# Mutations in a minibinder designed against FMN-dependent NADH:quinone oxidoreductase

Target, FMN-dependent NADH:quinone oxidoreductase from Francisellaceae: MKKVLHIRTSSNLQKSFSRNVGDNLISHFKNTIPETQVIERDLVKDTINHLNPNFLNALFTNDEAGLALSNKLINELFSADVIVIESPMYNFSIPSMLKAWIDHILVARKTFRYTENGPEGLVKDKKAILILSKGGVYREEPAKSLDYQEGYLQTILNFIGITDIEIIRIEGVAKKDIAEEILLNQAKEKAKSIKL

Starting binder: MSELEKEKKEIKKNIAKIMDESDSEKDSFKDLKKYFKKLAKNNSEFGKLLLEKLEEAEKEPPEIVAEADGLYNYMMEAVEEIYKKLK

In silico complex, binder last:
Amino acid sequence: MKKVLHIRTSSNLQKSFSRNVGDNLISHFKNTIPETQVIERDLVKDTINHLNPNFLNALFTNDEAGLALSNKLINELFSADVIVIESPMYNFSIPSMLKAWIDHILVARKTFRYTENGPEGLVKDKKAILILSKGGVYREEPAKSLDYQEGYLQTILNFIGITDIEIIRIEGVAKKDIAEEILLNQAKEKAKSIKL
Amino acid sequence: MSELEKEKKEIKKNIAKIMDESDSEKDSFKDLKKYFKKLAKNNSEFGKLLLEKLEEAEKEPPEIVAEADGLYNYMMEAVEEIYKKLK
């Protein structure tokens, strides 16, 4: 296990539970696997354009110049053995910057192909680790039905061929009291248990 | 297996192959159109109706490519719809 793509998405640069656990996980990898190379993709500090008319047309025509950023992001994805995505829940779902990244990497004949039995993902033999923070608690109904963060990310990853997915959940971060330390410690212990 | 069901399966296989081998979704429209025109010339009602569905999709091609496998899904739904109509 030598290359990690570290995708960072929280707009809260001052205090982010997902960024905190993400930093801890990356430090853990470097400490346990000294040859670990990390490609950091911070979508807040280095923004990606939304799916706009020029990009849509470039996708349709496979225009290399218009797809230059998309190709770079796809190459980062293929180069990694492990993809770490840290994300808060914003408005029941993923941050808009993570959606922009997704729009750039779901590309026919690059991250998936067509077969007579349906689309087939091409991003194989990768492990994904999702570090997901949520203000409330979404493990049980009726709140579970409102979680469009976790299921959406799993759908996207499965579609491109990534089925080895570990999820570190940091739920209830908006609930007051000293439980923050407990939530962080629990997430960090889960992170240490992940085998690479 | 009926002759129509055999044709449906062959068409699905060919749609997937054509789309997988095209260089872009723009080329997929062109290549699928060529295939369906060939079917229609050989008196395939399936091919004729699929050509009509493809031409309908060509009116709004950017919206279809915004969905990851949008054209693929559109055409596979069209195949099933036409099969039900013809059987």
């Amino acid at each position: 296990m030598k290359k990690v793509l570290h995708i960072r998405t929280s707009s809260n640069l001052q205090k982010s539970f997902s960024r905190n656990v993400g930093d801890n996980l990356i430090s853990h990898f470097k400490n346990t696997i000294p040859e670990t190379q990390v490609i950091e993709r911070d979508l807040v500090k280095d923004t990606i354009n939304h799916l706009n008319p020029n990009f849509l047309n470039a996708l349709f025509t496979n225009d290399e110049a218009g797809l230059a950023l998309s190709n770079k992001l796809i190459n980062e994805l293929f180069s990694a053995d492990v993809i770490v995505i840290e994300s808060p829940m914003y408005n029941f779902s993923i941050p808009s910057m993570l959606k922009a990244w997704i729009d750039h990497i779901l590309v026919a004949r690059k991250t998936f192909r067509y077969t007579e039995n349906g689309p087939e993902g091409l991003v194989k033999d990768k492990k994904a680790i999702l570090i997901l923070s949520k203000g409330g608690v979404y493990r049980e109904e009726p709140a579970k039905s409102l979680d469009y963060q976790e299921g959406y990310l799993q759908t996207i990853l499965n579609f491109i061929g990534i089925t080895d997915i570990e999820i570190i959940r940091i739920e209830g971060v908006a609930k007051k009291d000293i439980a923050e330390e407990i939530l962080l410690n629990q997430a960090k212990e889960k992170a240490k248990s992940i085998k690479l | 297996m009926s002759e129509l069901e055999k044709e449906k399966k062959e068409i699905k296989k060919n749609i997937a192959k054509i789309m997988d081998e095209s260089d872009s979704e723009k080329d997929s429209f062109k290549d699928l159109k060529k295939y369906f025109k060939k079917l229609a010339k050989n008196n395939s009602e399936f091919g004729k109706l699929l050509l009509e569905k493809l031409e309908e999709a060509e009116k709004e091609p950017p919206e279809i490519v915004a969905e990851a496998d949008g054209l693929y899904n559109y055409m596979m739904e069209a195949v099933e719809e036409i099969y039900k109509k013809l059987k």

All structures and binding outcomes described here were predicted by computation, and none was measured.

## 1. Binder position 13

The first variant had glutamate in place of Lys13, a helix 1 residue that grazed the target's Glu116. The score was essentially unchanged, and the starting design remained the incumbent. Glu13 packed against Glu116, and the tolerated charge reversal suggested that electrostatics mattered little here.

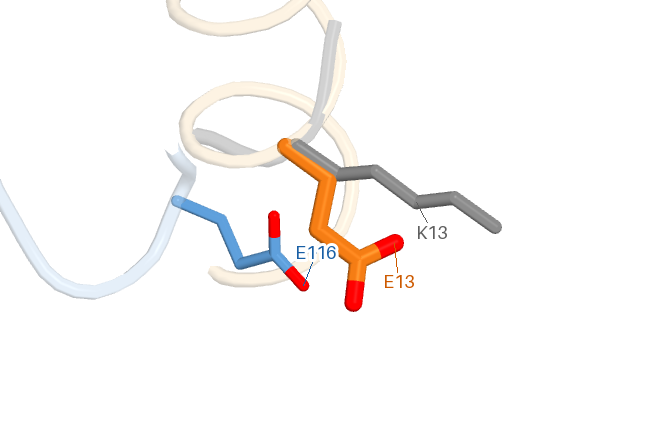
Glutamate in place of binder Lys13 near target Glu116, with the old side chain gray, the new one orange and the target blue. The close-ups each come from a single predicted structure, whose polar contacts are dashed; a bond that most other predictions lack is treated as absent in the text.

## 2. Binder positions 23 and 62

Asparagine was put in place of Asp23, a loop residue whose backbone hydrogen-bonded to target Asn62, and leucine in place of Pro62, which lay against target Leu56 from helix 4. This variant was superior by the score and became the incumbent. Asn23 kept the backbone bond, while Leu62 packed on target Phe60. Better coverage of that aromatic ring may have helped, although the mutations were not separated. The gain came despite lost contacts from binder Asp20 to the target's Tyr114 backbone and from binder Ala68 to target Leu106 and Phe112.

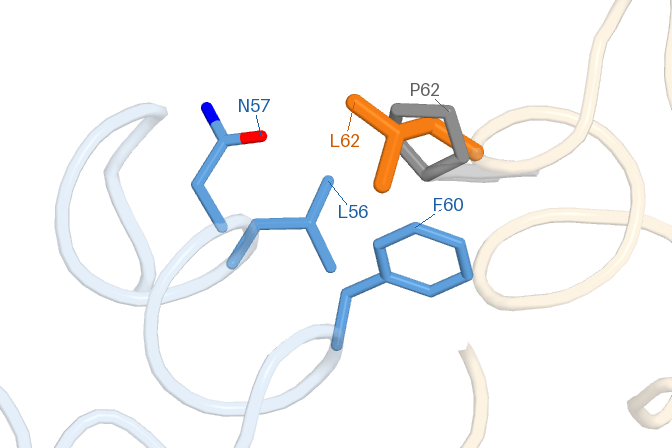
Leucine in place of binder Pro62, with target Leu56, Asn57 and Phe60.

## 3. Binder positions 29 and 72

This variant carried tyrosine in place of Phe29 and histidine in place of Tyr72. Phe29, in helix 2, had rested on target Phe60. Tyr72, in helix 5, had packed against target Tyr114, Gly118 and Pro119 and hydrogen-bonded to the backbone of Thr115 and Gly118. The pair was predicted to diminish binding and was dropped. Tyr29 still met Phe60, but His72 lost the Pro119 contact and the Gly118 bond. Either histidine's shorter reach or the added hydroxyl at position 29 could have been responsible.

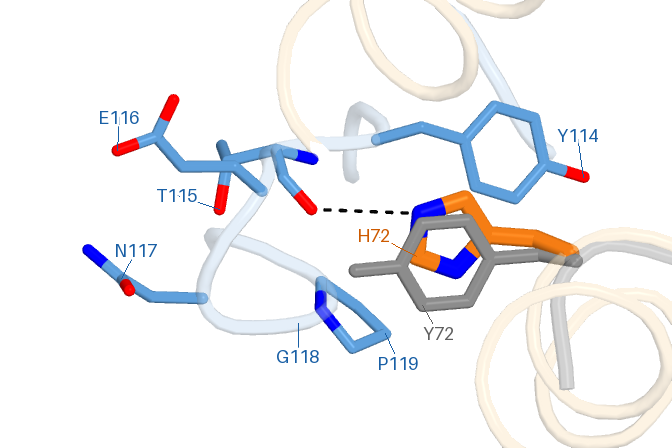
Histidine in place of binder Tyr72, beside target residues Tyr114 through Pro119.

## 4. Binder position 19

Tryptophan was introduced in place of Met19 in helix 1, which packed on target Tyr114 and bonded through its backbone to target Arg109. The result was inferior by the score, so methionine stayed. Trp19 spread across target Ala108, Arg109, Arg113 and Tyr114 but gave up the backbone hydrogen bond. Binder Ser22 and Asn73 gained contacts, while Ala16, Asp20 and Ser24 lost some, suggesting that the bulky ring disturbed the fit of its neighbors.

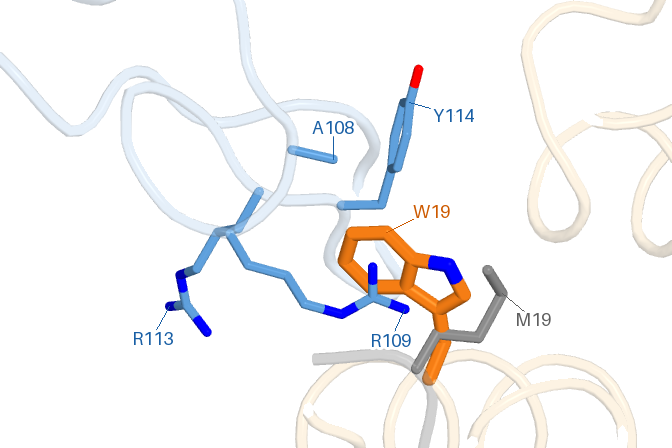
Tryptophan in place of binder Met19, with target Ala108, Arg109, Arg113 and Tyr114.

## 5. Binder positions 20, 29 and 72

Three mutations came together: glutamate in place of Asp20, glutamate in place of Phe29 and phenylalanine in place of Tyr72. Asp20, in helix 1, had formed a salt bridge with target Arg113 and packed on it and Tyr114. Phe29 had touched target Phe60, and Tyr72 had bonded to the target's Thr115 and Gly118. Predicted binding diminished sharply, and the incumbent stood.

Glu20 bonded to the Tyr114 backbone but lost the salt bridge and the Tyr114 packing. Glu29 set a charge against Phe60, and Phe72 kept its packing but had no hydroxyl for hydrogen bonding. Any of these could have contributed.

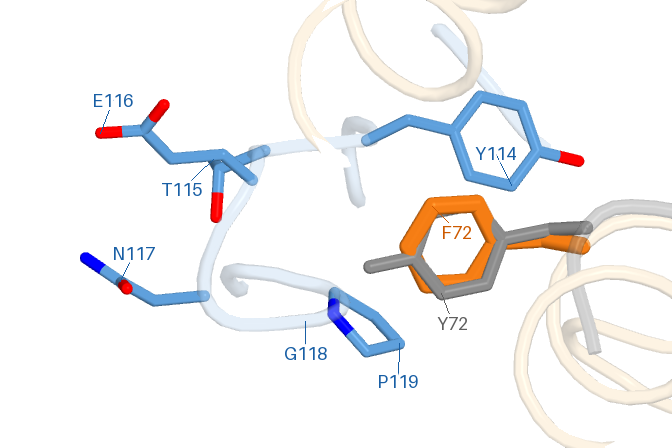
Phenylalanine in place of binder Tyr72, beside target residues Tyr114 through Pro119.

## 6. Binder position 26

Asparagine was tested in place of Lys26, a helix 2 residue that packed on target Phe60 and Thr61 and shared a backbone-to-backbone hydrogen bond with Phe60. The mutation was predicted to boost binding and was carried forward. Asn26 made the same contacts as lysine, leaving no obvious local explanation. Elsewhere, binder Asp20 regained its bond to the target's Tyr114 backbone and Ala68 again met target Leu106 and Phe112, while Lys13 eased away from target Glu116. A small shift in seating may have been involved.

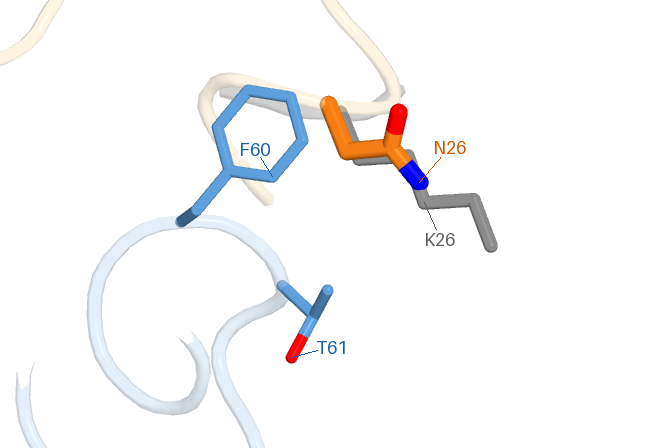
Asparagine in place of binder Lys26, with target Phe60 and Thr61.

## 7. Binder position 65

The next variant had alanine in place of Val65, which packed on target Phe60 from helix 4. By the score it was inferior to the incumbent, and valine was retained. Ala65 still reached Phe60, but its lone methyl group probably buried less of the ring. Binder Asp20 lost its bond to target Tyr114, and Ala68 its contact with target Leu106.

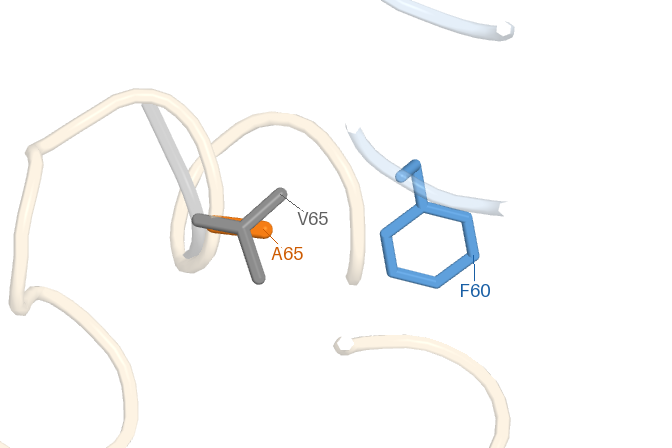
Alanine in place of binder Val65, with target Phe60.

## 8. Binder position 28

Threonine was placed in helix 2 in place of Ser28, a hydrogen-bond partner of target Arg109. The variant proved far inferior by the score and was discarded. Thr28 only brushed Arg109, and the bond was gone. Although threonine also has a hydroxyl, its extra methyl group may have prevented the required orientation, and its branched side chain is generally less comfortable in a helix.

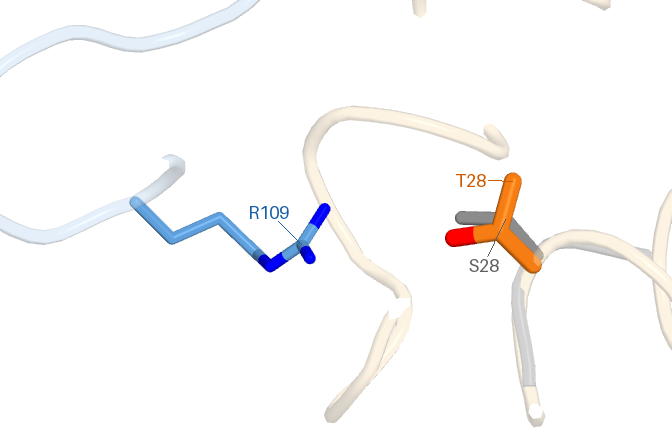
Threonine in place of binder Ser28, with target Arg109.

## 9. Binder positions 67 and 69

The loop after helix 4 received aspartate in place of Glu67, which had no persistent target contact, and leucine in place of Asp69, which touched target Pro119 and Phe159. Predicted binding was about the same, and neither mutation was kept. Asp67 likewise made no lasting contact, whereas Leu69 added target Phe112 and Tyr114 to the earlier partners. Leucine seemed suited to this nonpolar patch, but any benefit may have been offset by Asp67 or by contacts lost at binder Asp20 and Ala68.

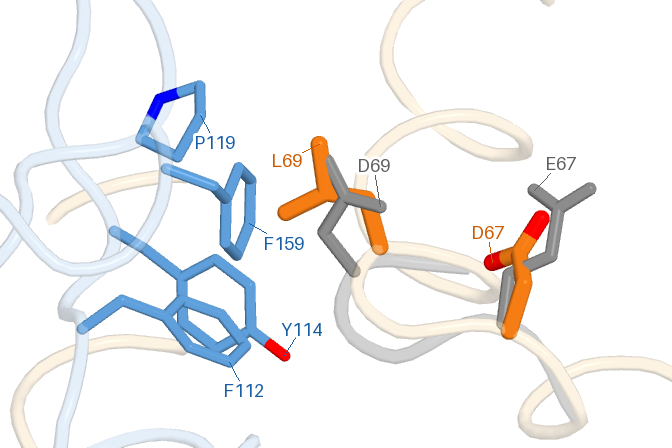
Aspartate in place of binder Glu67 and leucine in place of Asp69, with target Phe112, Tyr114, Pro119 and Phe159.

## 10. Binder position 11

Valine was tried in place of Ile11, a helix 1 residue with no regular target contact. This was predicted to diminish binding, and the incumbent was unchanged. Val11 also stayed off the target, yet binder Asp20, Leu62 and Ala68 lost interactions while Lys13 gained one. The effect was presumably indirect, perhaps through looser packing within the binder.

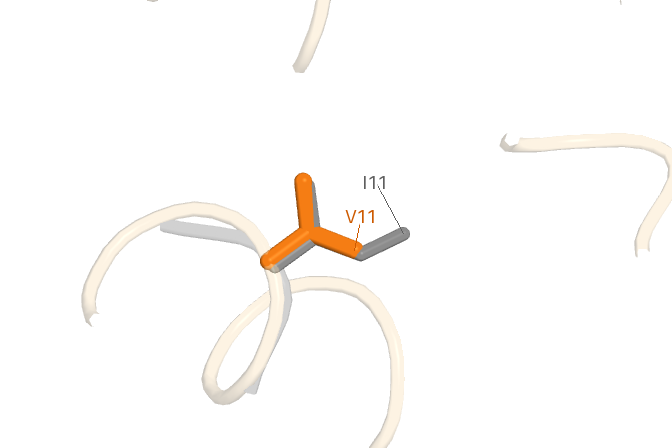
Valine in place of binder Ile11, with no target residue near enough to show.

## 11. Binder position 13

Arginine was substituted in place of Lys13, which lay in only faint contact with target Glu116. The score did not distinguish the variant from the incumbent, so lysine remained. Arg13 packed on Glu116 without forming a salt bridge. As with glutamate earlier, closer contact at this apparently peripheral site brought no advantage.

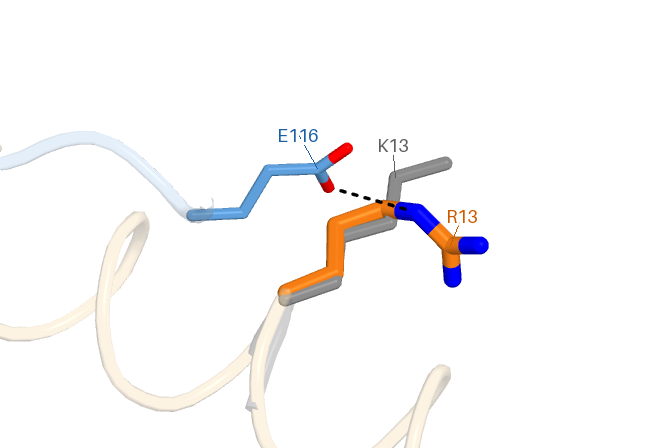
Arginine in place of binder Lys13, with target Glu116.

## 12. Binder position 31

This variant had lysine in place of Asp31, in helix 2 and without a stable target partner. It was predicted to diminish binding greatly and was set aside. Lys31 found no partner either, and binder Asp20 and Ala68 lost the same contacts as in the successful second variant, so the contacts did not explain the drop. The charge reversal might have upset the binder's own electrostatics or disfavored its approach to the target's arginines.

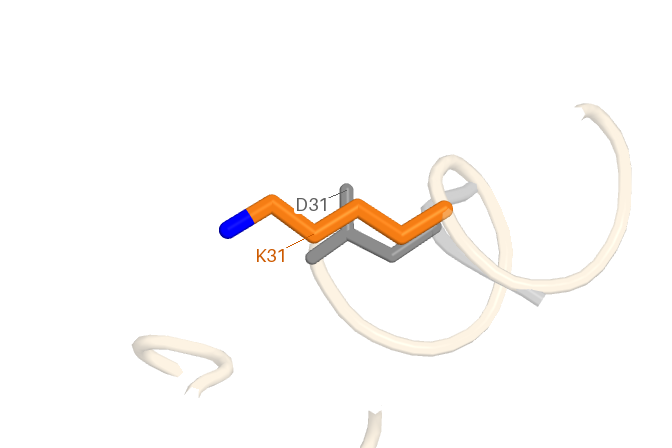
Lysine in place of binder Asp31, with no target residue within drawing range.

## 13. Binder position 26

Glutamate was introduced in place of Asn26, which bonded through its backbone to target Phe60 and packed on Phe60 and Thr61. The variant was inferior by the score, and asparagine stayed. Glu26 preserved those contacts, while the ones that binder Asp20 and Ala68 had regained in variant 6 disappeared. A negative charge may have been unwelcome beside the acidic binder Glu25, but the cause was unclear.

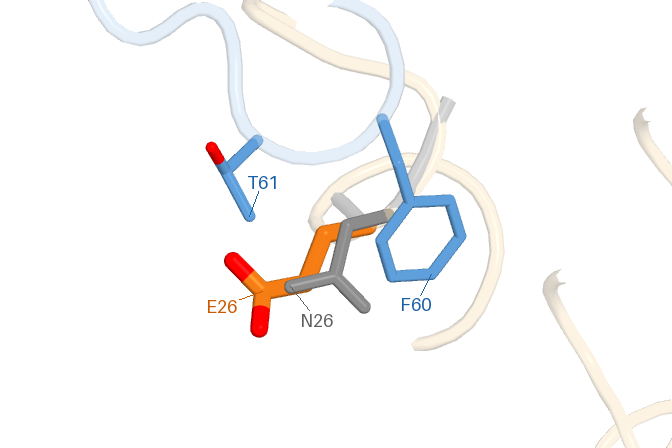
Glutamate in place of binder Asn26, with target Phe60 and Thr61.

## 14. Binder position 13

Histidine was tested in place of Lys13, at the fringe of target Glu116. Predicted binding diminished, and the mutation was not adopted. His13 both packed on Glu116 and hydrogen-bonded to it, so the contacts offered no explanation. Lysine, glutamate and arginine all favor helices more than histidine does, which may have mattered more than the new bond.

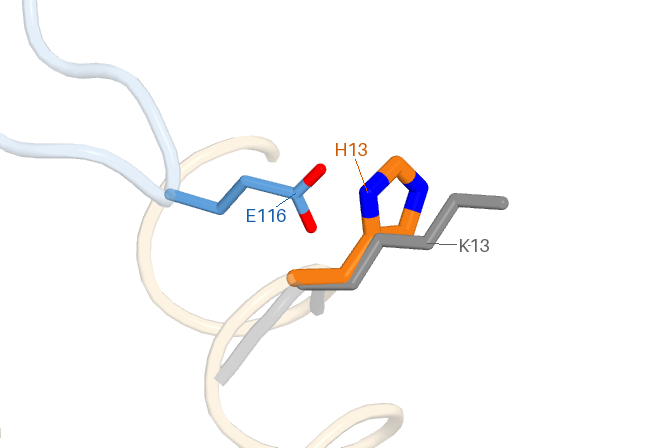
Histidine in place of binder Lys13, with target Glu116.

## 15. Binder position 20

Glutamate in place of Asp20 was now examined alone. The aspartate packed on target Arg113 and Tyr114, forming a salt bridge with the former and a hydrogen bond to the backbone of the latter. The score marked this variant as far inferior, and the incumbent held. Glu20 kept the backbone bond and touched Arg113, but lost the salt bridge and the Tyr114 packing. Binder Leu62 and Ala68 also shed contacts. One extra methylene apparently misplaced the carboxylate, which could account for much of the decline in variant 5.

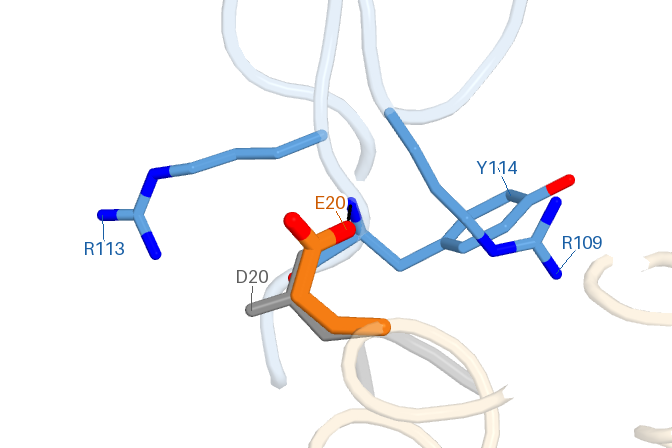
Glutamate in place of binder Asp20, with target Arg109, Arg113 and Tyr114.

## 16. Binder positions 26, 44 and 69

This variant combined lysine in place of Asn26, proline in place of Ser44 and leucine in place of Asp69. Asn26 had contacted target Phe60 and Thr61, Ser44 in helix 3 had no sustained target contact, and Asp69 had touched target Pro119 and Phe159. The combination was superior by the score and became the incumbent.

The restored Lys26 kept the same partners, and Pro44 remained off the interface. Leu69 again extended to target Phe112 and Tyr114, while binder Ala68 exchanged target Leu106 for Phe159. Improved nonpolar packing was plausible, but Leu69 had brought no gain in variant 9 and the lysine reversed an earlier improvement, so no single mutation could be credited.

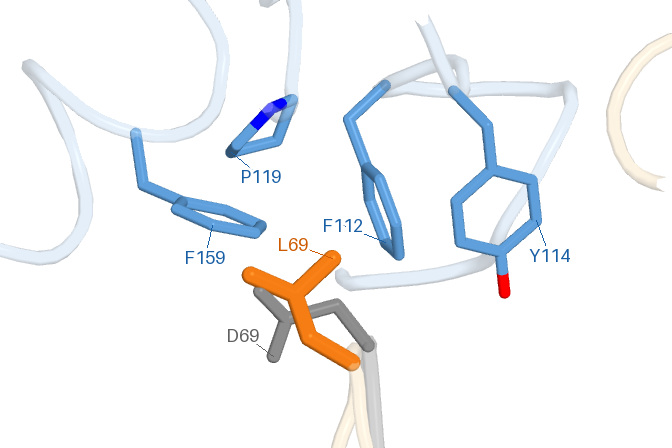
Leucine in place of binder Asp69, with target Phe112, Tyr114, Pro119 and Phe159.

## 17. Binder position 25

Aspartate was put in place of Glu25 at the start of helix 2. The glutamate packed on target Phe60, shared a backbone-to-backbone bond with it, formed a salt bridge with target Arg109 and hydrogen-bonded to target Tyr114. The mutation was predicted to boost binding and was incorporated into the incumbent. Asp25 gave up the Tyr114 bond but kept everything else. The shorter, less flexible side chain may have held Arg109 at a lower conformational cost.

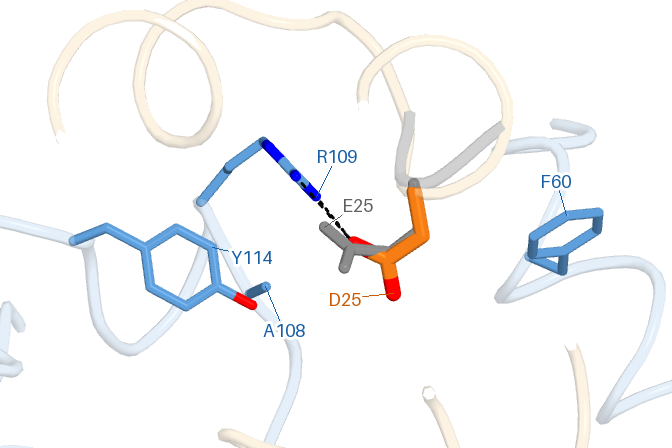
Aspartate in place of binder Glu25, with target Phe60, Ala108, Arg109 and Tyr114.

## 18. Binder positions 19 and 20

Helix 1 received glutamate in place of Met19 and phenylalanine in place of Asp20. Met19 had contacted target Arg109 and Tyr114, and Asp20 had engaged target Arg113 and Tyr114. A steep fall in binding was predicted, and both mutations were rejected. Glu19 retained methionine's contacts, but Phe20 merely packed on Arg113, with no salt bridge or Tyr114 interaction, and binder Ala16 lost target Glu116. Removing the aspartate was a likely cause, given variant 15, though the new charge at position 19 may have contributed.

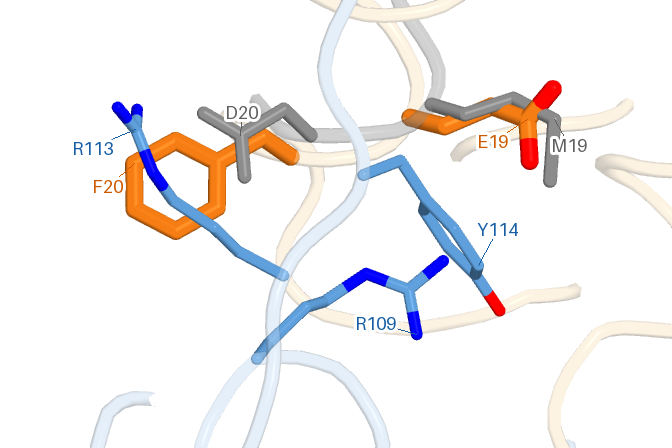
Glutamate in place of binder Met19 and phenylalanine in place of Asp20, with target Arg109, Arg113 and Tyr114.

## The resulting design and the target's preferences

The best design overall was variant 17: MSELEKEKKEIKKNIAKIMDESNSDKDSFKDLKKYFKKLAKNNPEFGKLLLEKLEEAEKEPLEIVAEALGLYNYMMEAVEEIYKKLK

It differed from the start by Asn23, Asp25, Pro44, Leu62 and Leu69. It was far superior to the starting binder by the score, and its interface was predicted with confidence.

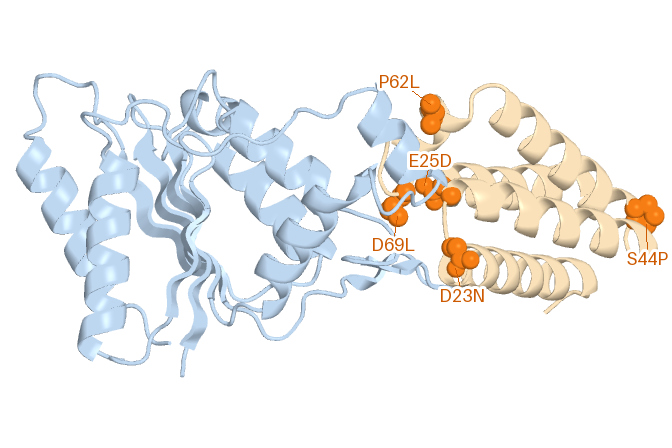
The final complex, with the target pale blue, the binder pale orange and side chains that differ from the start as orange spheres.

The predictions favored short polar side chains facing the target's arginines: binder Asp20 for Arg113, and Asp25 and Ser28 for Arg109. Geometry appeared to matter as much as charge, since glutamate was inferior at both 20 and 25, as was threonine at 28.

They also favored nonpolar cover for target Phe60, supplied by binder Phe29, Pro61, Leu62 and Val65, alongside backbone bonds from positions 25 and 26. Binder Ala68 and Leu69 covered the patch around target Phe112, Pro119 and Phe159, although neither new leucine was tested alone. Beside target Tyr114, methionine was preferred to tryptophan at binder position 19. Tyr72 supplied both a ring for packing and a hydroxyl for the target's Thr115–Gly118 loop, and both variants that replaced it, each also changing Phe29, were inferior.

Binder position 13 tolerated either charge but not histidine, and the best designs at successive stages had asparagine or lysine at 26. The predictions argued against glutamate at 26, a smaller residue at 65, and shortening Ile11 or reversing the charge of Asp31, even though those last two residues made no steady contact with the target.